# Fitting a nanobody to a DUF3846 protein

The binder, a nanobody, covers a surface of strands, loops and helix edges on a DUF3846 domain-containing protein from Eubacteriales, where hydrophobic side chains lie among acidic ones. All structures and binding effects here, however plausible, are computed rather than measured.

Target: MKVLIVEPGKYPREADIEHTLEAEQAVVGGTIEAVYPWRDSACIVCNDNGIAENLPLNRMLSDYDIIHGTFFVCGLISNDFTDLTPQQMKHYEEMYHDPQLFFLLGKTLCVEHTTPEEYARVMTPPPNTKESYER

Starting nanobody: EVQLVESGGGLVKPGGSLRLSCAASGFILSFTGMAWFRQAPGKEREFVSKIRANGSTNYADSVKGRFTISRDNAKNSLYLQMNSLRAEDTAVYYCARLSRGDDESNFIWGQGTLVTVSS

A model of the two together, with the target as the first chain:
């Protein structure tokens, strides 16, 4: 099954995964949820417990919703997952091409499009940082 | 096209039982959050029950122990088994496809099915 895999801090990648629950769960690292943000015959498959598992913020889904952890985009046919078409693959790769950084200005959630290199630098504190990583 | 079609409403006596069905098309119900809501005449629509993609369920306090939400993945269908029905359960019952964060403005709604509980 032809899908677009989107990981935090990385450019999206095309993949061919088995159309089995096990393979789909392995990509997202847990039980799956399907979300339908578009009128197109495609959906997002993500971890349904991403917030509770404290998975990293990945991409903005809407003004007030962020997907946590790795997700993939696949096609829809009737009541099942299917291949992305080549046109869909290109479209969603362009949509999610840039990794995103999330931060608060007061109570306002802000998003910045970035590169994998800048994402890694920001998300990996300088060596002098003594912050305890408790979660 | 995304569609939700409820059925199984009708007239039932207090203490009776009824099973509502919701046939879904255009999406995969088993991986999608689904809910039942109801609206009594002159009242706002209220939450009844939901089932998450992972199968976990939640119920309004007024229906706990009497109503059971379930789904059949092969039929792409949602169900509400209603037992020990009371007059206050009289309402139009709606099937809904939930959105992330339970934002009702993004739900997909069925047309509703009328349940009347009367002696």
């Amino acid at each position: 099954m032809k899908v677009l895999i989107v990981e935090p801090g990385k450019y999206p990648r095309e993949a061919d995964i088995e159309h089995t629950l096990e393979a789909e769960q392995a990509v997202v690292g847990g039980t799956i949820e399907a979300v339908y943000p578009w009128r197109d015959s495609a959906c997002i498959v993500c971890n349904d417990n991403g917030i509770a598992e404290n998975l990293p913020l990945n991409r903005m889904l809407s003004d007030y919703d962020i997907i946590h952890g790795t997700f993939f985009v696949c096609g829809l046919i009737s009541n099942d997952f299917t291949d992305l078409t080549p046109q869909q693959m290109k479209h969603y790769e362009e949509m999610y091409h840039d990794p995103q950084l999330f931060f608060l200005l007061g109570k306002t959630l802000c998003v910045e499009h970035t590169t994998p290199e800048e994402y890694a630098r920001v998300m990996t504190p300088p060596p002098n940082t003594k912050e305890s990583y408790e979660r | 096209e995304v569609q939700l079609v409820e059925s199984g409403g009708g007239l039932v006596k207090p203490g009776g039982s009824l099973r509502l069905s919701c046939a879904a098309s255009g999406f995969i119900l088993s991986f999608t959050g689904m809910a039942w809501f109801r609206q009594a005449p002159g009242k706002e629509r209220e939450f009844v029950s939901k089932i998450r993609a992972n199968g976990s369920t939640n119920y309004a306090d007024s229906v706990k122990g009497r109503f059971t939400i379930s789904r059949d993945n092969a039929k792409n269908s949602l169900y509400l088994q209603m037992n020990s029905l009371r007059a206050e359960d009289t309402a139009v019952y709606y099937c809904a496809r939930l959105s992330r964060g339970d934002d009702e403005s993004n739900f997909i709604w069925g047309q509703g099915t009328l349940v009347t509980v009367s002696s």

Numbering is sequential along each chain. Residues belong to the binder unless marked as the target's. Each variant is made from the parent, the best design so far.

## The CDR loops across the target's strands

Problem: I28 in CDR1 touches target Y36, L76 and N79 through F81, while R100 in CDR3 forms salt bridges with target E33 and D65. Does I28L+R100K improve binding, or is it a liability?

Solution: It's a predicted liability. No reliable pose emerges to explain why these conservative substitutions hurt.

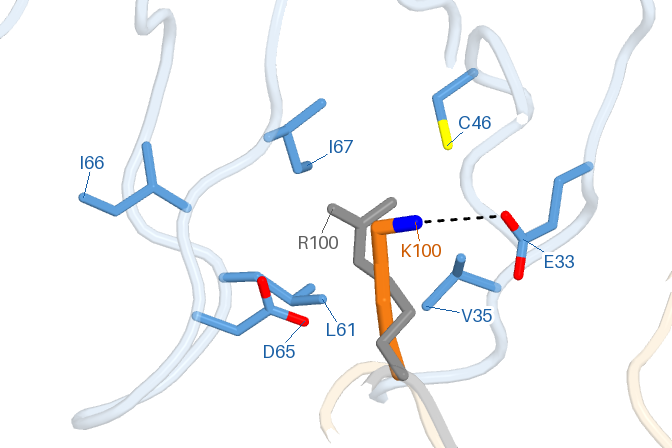
R100K near target E33 and D65, with the old side chain gray, the new orange and the target blue. Throughout, dashed lines are the polar contacts of just the one model drawn; only those that persist from model to model count as bonds in the text.

Problem: A53 in CDR2 rests against target E33, one of R100's partners. How would A53K+R100Y change the interaction?

Solution: It would greatly weaken predicted binding. The variant cannot be placed reliably, and neither substitution can be blamed alone.

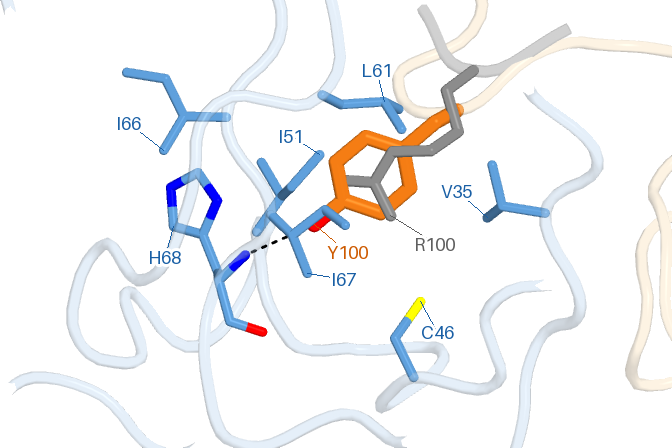
R100Y near target V35, I51 and L61.

Problem: Near I28 and its contact with target F81, F31 nestles among target L21, I32 and F81, and T32 hydrogen-bonds to target Y36. Does I28M+F31I+T32V compromise binding?

Solution: Yes, predicted binding is badly compromised. The pose is uncertain, but losing an aromatic ring and a hydroxyl may loosen CDR1.

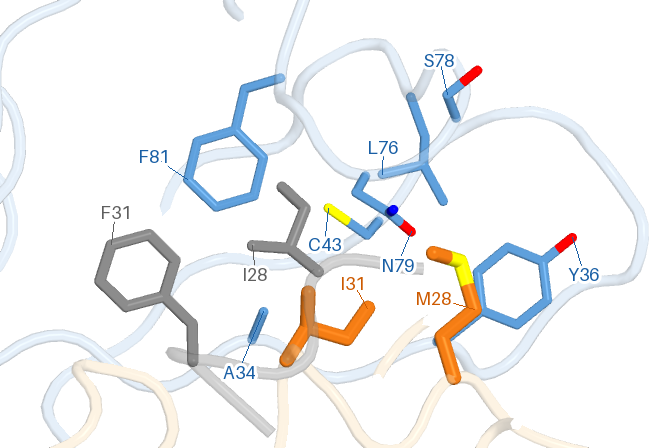
F31I and I28M near target A34, Y36 and F81.

Problem: R100 pairs with target E33 and D65, while S105 and F107 make no lasting contact. Does R100Y+S105R+F107S undermine what the parent does well?

Solution: No, it builds on it with a large predicted gain and becomes the parent. Y100 lies against target V35, C46, I51, L61, D65 and I67 and hydrogen-bonds to the target's H68 backbone. R105 and N106 reach target Y64, while S107 stays free. Filling this mostly hydrophobic pocket probably helps, although the A53K+R100Y result shows that accompanying substitutions matter.

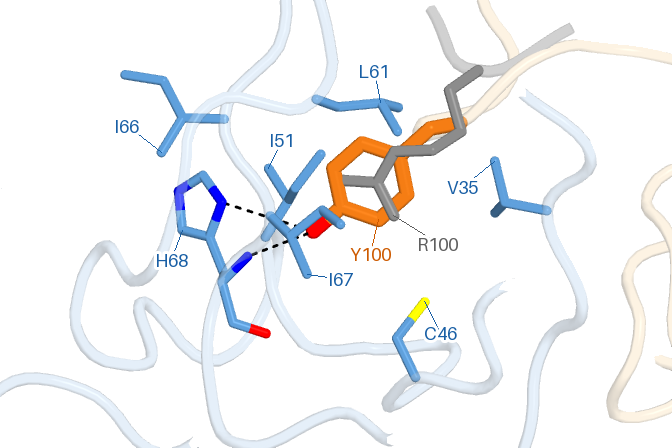
R100Y among target V35, I51, L61 and H68.

## Around target N79 and D48

Problem: I28 touches target L76 and N79 through F81, N54 hydrogen-bonds to target D48, and S56 has no stable partner. Does I28P+N54S+S56I enhance binding?

Solution: Yes, it enhances predicted binding and is carried forward. P28 meets target Y36, N79 and F81, S54 keeps the bonds to target D48, and I56 stays free. Proline may stiffen CDR1 usefully, though its effect is not isolated.

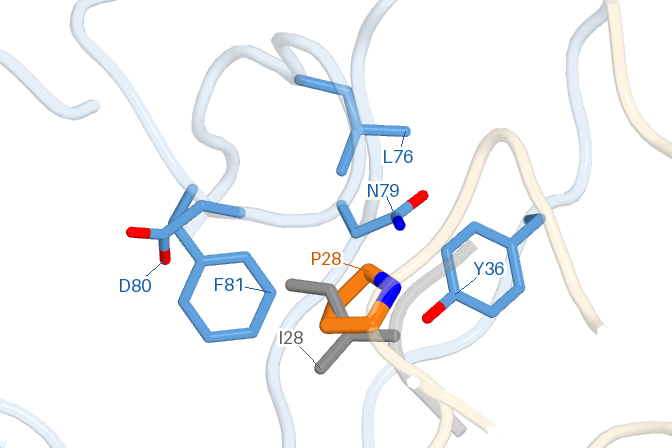
I28P near target Y36, N79 and F81.

Problem: R52 forms a salt bridge with target D48, S99 grazes target E33, and Y100 fills the pocket. Does R52Y+S99G+Y100F improve binding, or is it a liability?

Solution: It's a severe predicted liability. Y52 and G99 hold no contacts, and F100 keeps only target V35, L61 and D65. Losing the bonds to target D48 and H68 may explain the drop.

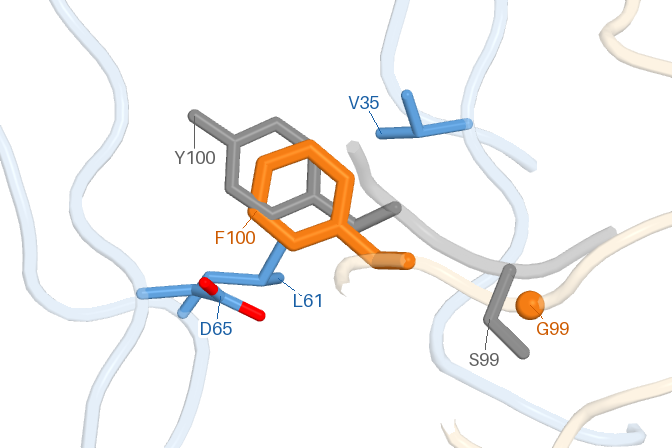
Y100F and S99G near target V35, L61 and D65, with the old binder overlaid on the new pose.

Problem: G26's backbone bonds to target N79, F27 leans on target Y36, and S54 bonds to target D48. How would G26S+F27Y+S54Y change the interaction?

Solution: It would sharply weaken modelled binding. S26 disengages, Y27 only brushes target N79, and Y54 moves to target L21 and I32. F31 loses target L21, suggesting that Y54 crowds it.

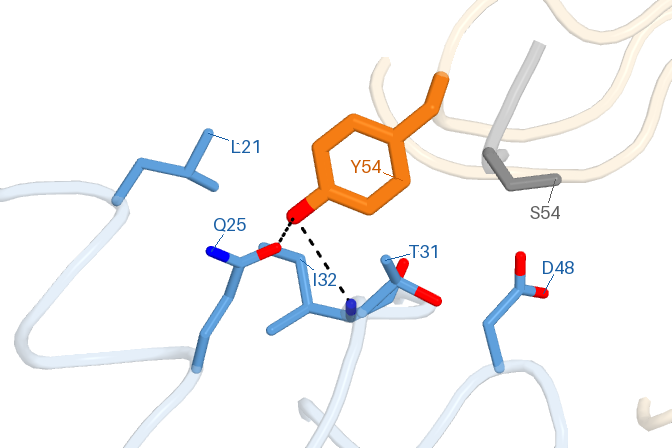
S54Y near target L21, I32 and D48.

## The acidic patch and the neighbouring pocket

Problem: D102 lies near target E33 and D48, and D103 near target D65. Does D102G+D103N compromise binding?

Solution: It doesn't; predicted binding strengthens, and this variant becomes the parent. G102 skims target E33, and N103 hydrogen-bonds to target D65. Removing negative charges probably relieves repulsion from this acidic surface.

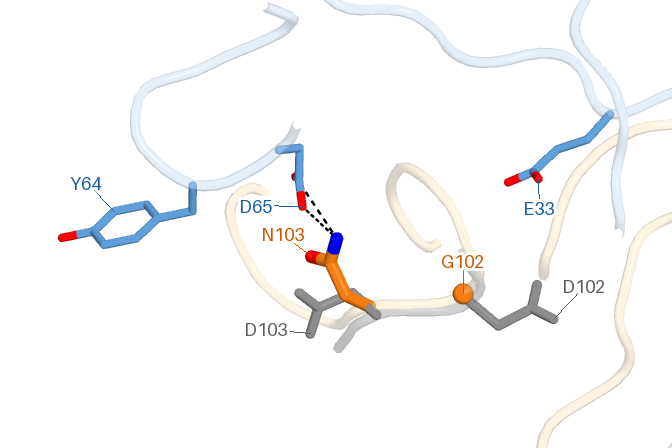
D103N and D102G near target E33, Y64 and D65.

Problem: P28 touches target Y36, N79 and F81, A53 touches target E33, and Y100 occupies the pocket. Does P28T+A53G+Y100L undermine the parent's strengths?

Solution: Yes, it is predicted to undermine them badly. T28 adds hydrogen bonds, but G53 leaves target E33, and L100 misses target C46, I51 and H68. Leucine probably lacks the reach, and it has no hydroxyl.

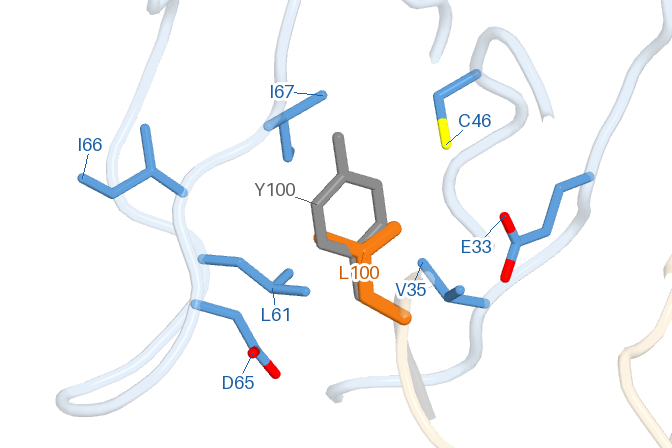
Y100L near target V35, L61 and I67.

Problem: P28 and F31 both touch target F81, and F31 also meets target L21 and I32. Does P28D+F31W enhance binding?

Solution: No, it greatly reduces predicted binding. W31 keeps the same partners, but the pose shifts, D28 only grazes target Y36 and N79, and T32 loses its bond to target Y36. Extra bulk, or an acid near target D80, may be responsible.

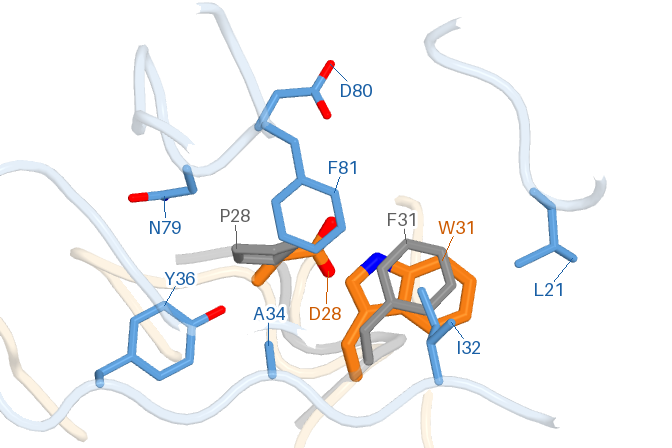
F31W and P28D near target L21, D80 and F81.

Problem: Y100 sits in the pocket, while R105 touches target Y64 and pairs with target D65. Does Y100R+R105T improve binding, or is it a liability?

Solution: It's a major predicted liability. R100 pairs with target D65 but abandons most of the pocket, T105 makes no lasting contact, and R52 loses target D48. One salt bridge apparently cannot repay those losses.

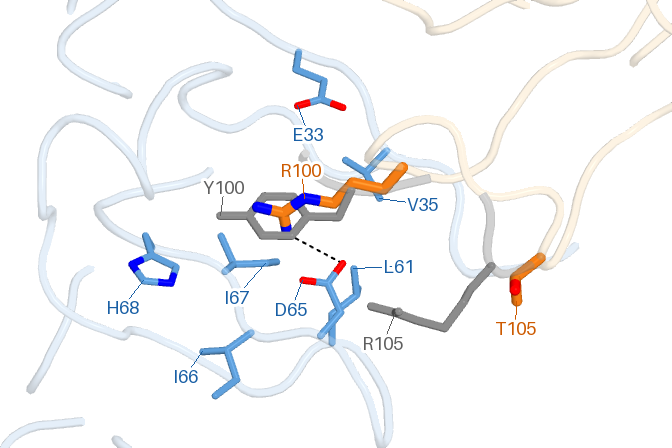
Y100R and R105T near target V35, L61 and D65.

## The flanks of the loops

Problem: S30 and L98 have no stable partners, and S99 lightly touches target E33, V35 and D65. How would S30A+L98A+S99G change the interaction?

Solution: It would strengthen predicted binding, making this the parent. A30 and A98 remain free, G99 brushes target V35, and P28 gains target D80. These contacts do not clearly explain the gain.

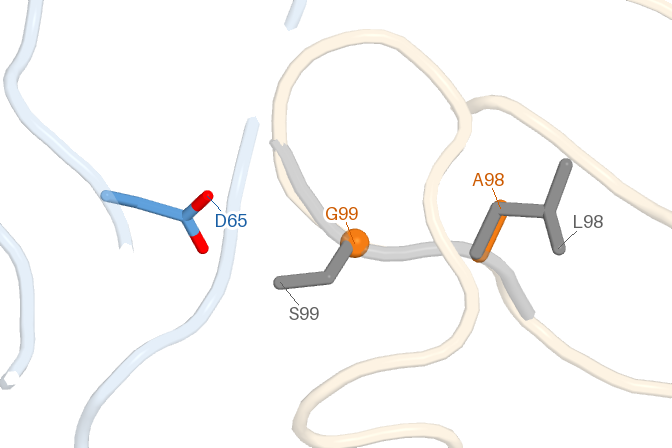
S99G and L98A near target D65.

Problem: A53 rests on target E33, and Y100 spans the pocket to target H68. Does A53S+Y100R compromise binding?

Solution: Yes, modelled binding is severely compromised. S53 adds hydrogen bonds to target I32 and D48, but R100 reaches only target V35, D65 and I66, and N103 loses its bond. Vacating much of the pocket again seems costly.

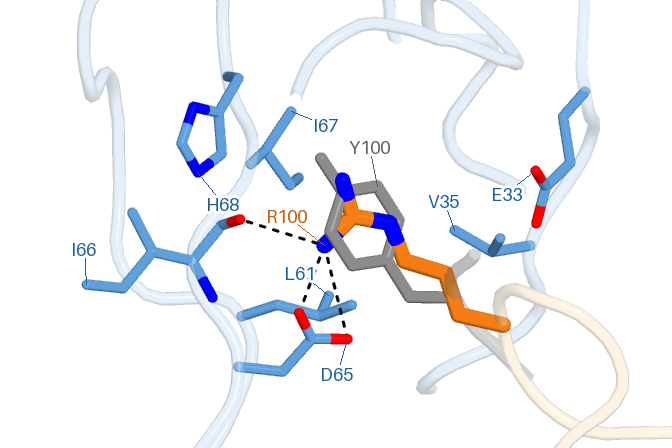
Y100R near target V35, D65 and I66.

## CDR1 between target Y36 and F81

Problem: F27 leans on target Y36, P28 on target N79 through F81, and F31 on target L21, I32 and F81. Does F27W+P28D+F31N undermine this fit?

Solution: Yes, predicted binding falls steeply. No dependable pose results, though polar side chains probably suit this hydrophobic patch poorly.

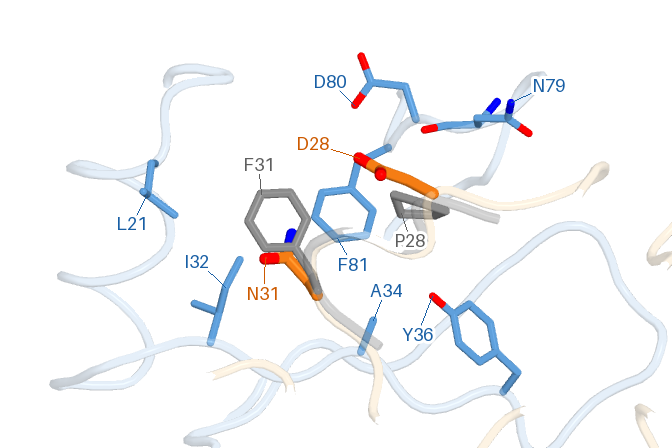
F31N and P28D near target L21, I32 and F81, with the variant overlaid on the parent's pose.

Problem: P28 and F31 share target F81, and S54 bonds to target D48. Does P28I+F31W+S54H enhance binding?

Solution: No, it greatly reduces expected binding. The new residues keep their predecessors' partners, but F27 loses target S78, R52 loses target E33, and N76 loses target N79. Both W31 variants fare badly, hinting at excess bulk, though neither isolates it.

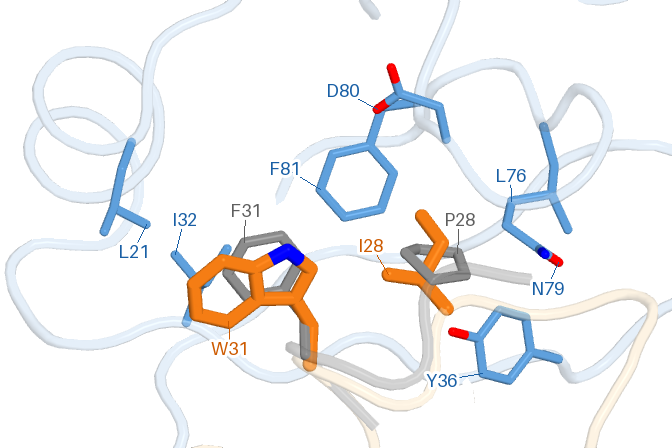
F31W and P28I near target L21, I32 and F81.

Problem: G26 and P28 contact target N79, and R97 lies against target Y36. Does G26T+P28T+R97W improve binding, or is it a liability?

Solution: It's a large predicted liability. Without a trustworthy pose, the cause remains open.

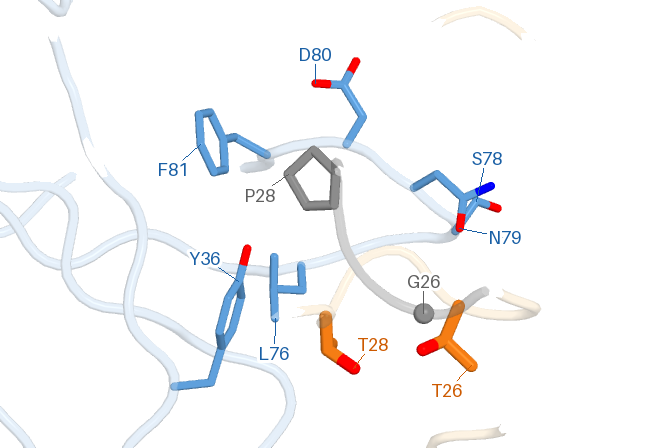
P28T and G26T near target S78, N79 and F81, with the variant overlaid on the parent's pose.

## The whole interface

The best design comes from the S30A+L98A+S99G variant and is predicted to bind far better than the start. Altogether it carries I28P+S30A+N54S+S56I+L98A+S99G+R100Y+D102G+D103N+S105R+F107S.

Final nanobody: EVQLVESGGGLVKPGGSLRLSCAASGFPLAFTGMAWFRQAPGKEREFVSKIRASGITNYADSVKGRFTISRDNAKNSLYLQMNSLRAEDTAVYYCARAGYGGNERNSIWGQGTLVTVSS

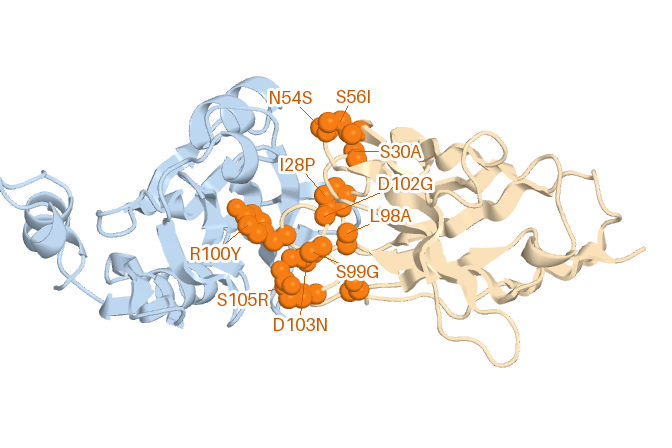
The final complex, with the target pale blue, the binder pale orange and substituted side chains as orange spheres.

The predictions favor tyrosine at 100, with a ring for the pocket lined by target V35, I51, L61 and I67 and hydrogen bonding to target H68. In CDR1 they favor phenylalanine at 31 against target L21, I32 and F81, a compact proline at 28, and F27 and T32 against target Y36. Facing the target's acids, they favor arginine at 52 and 105 and small, neutral hydrogen-bonding residues at 54 and 103.

They disfavor acids at 28, 102 and 103, bulky rings at 54, and replacing F31 or Y100. Because every variant combines substitutions, each of these preferences remains an inference.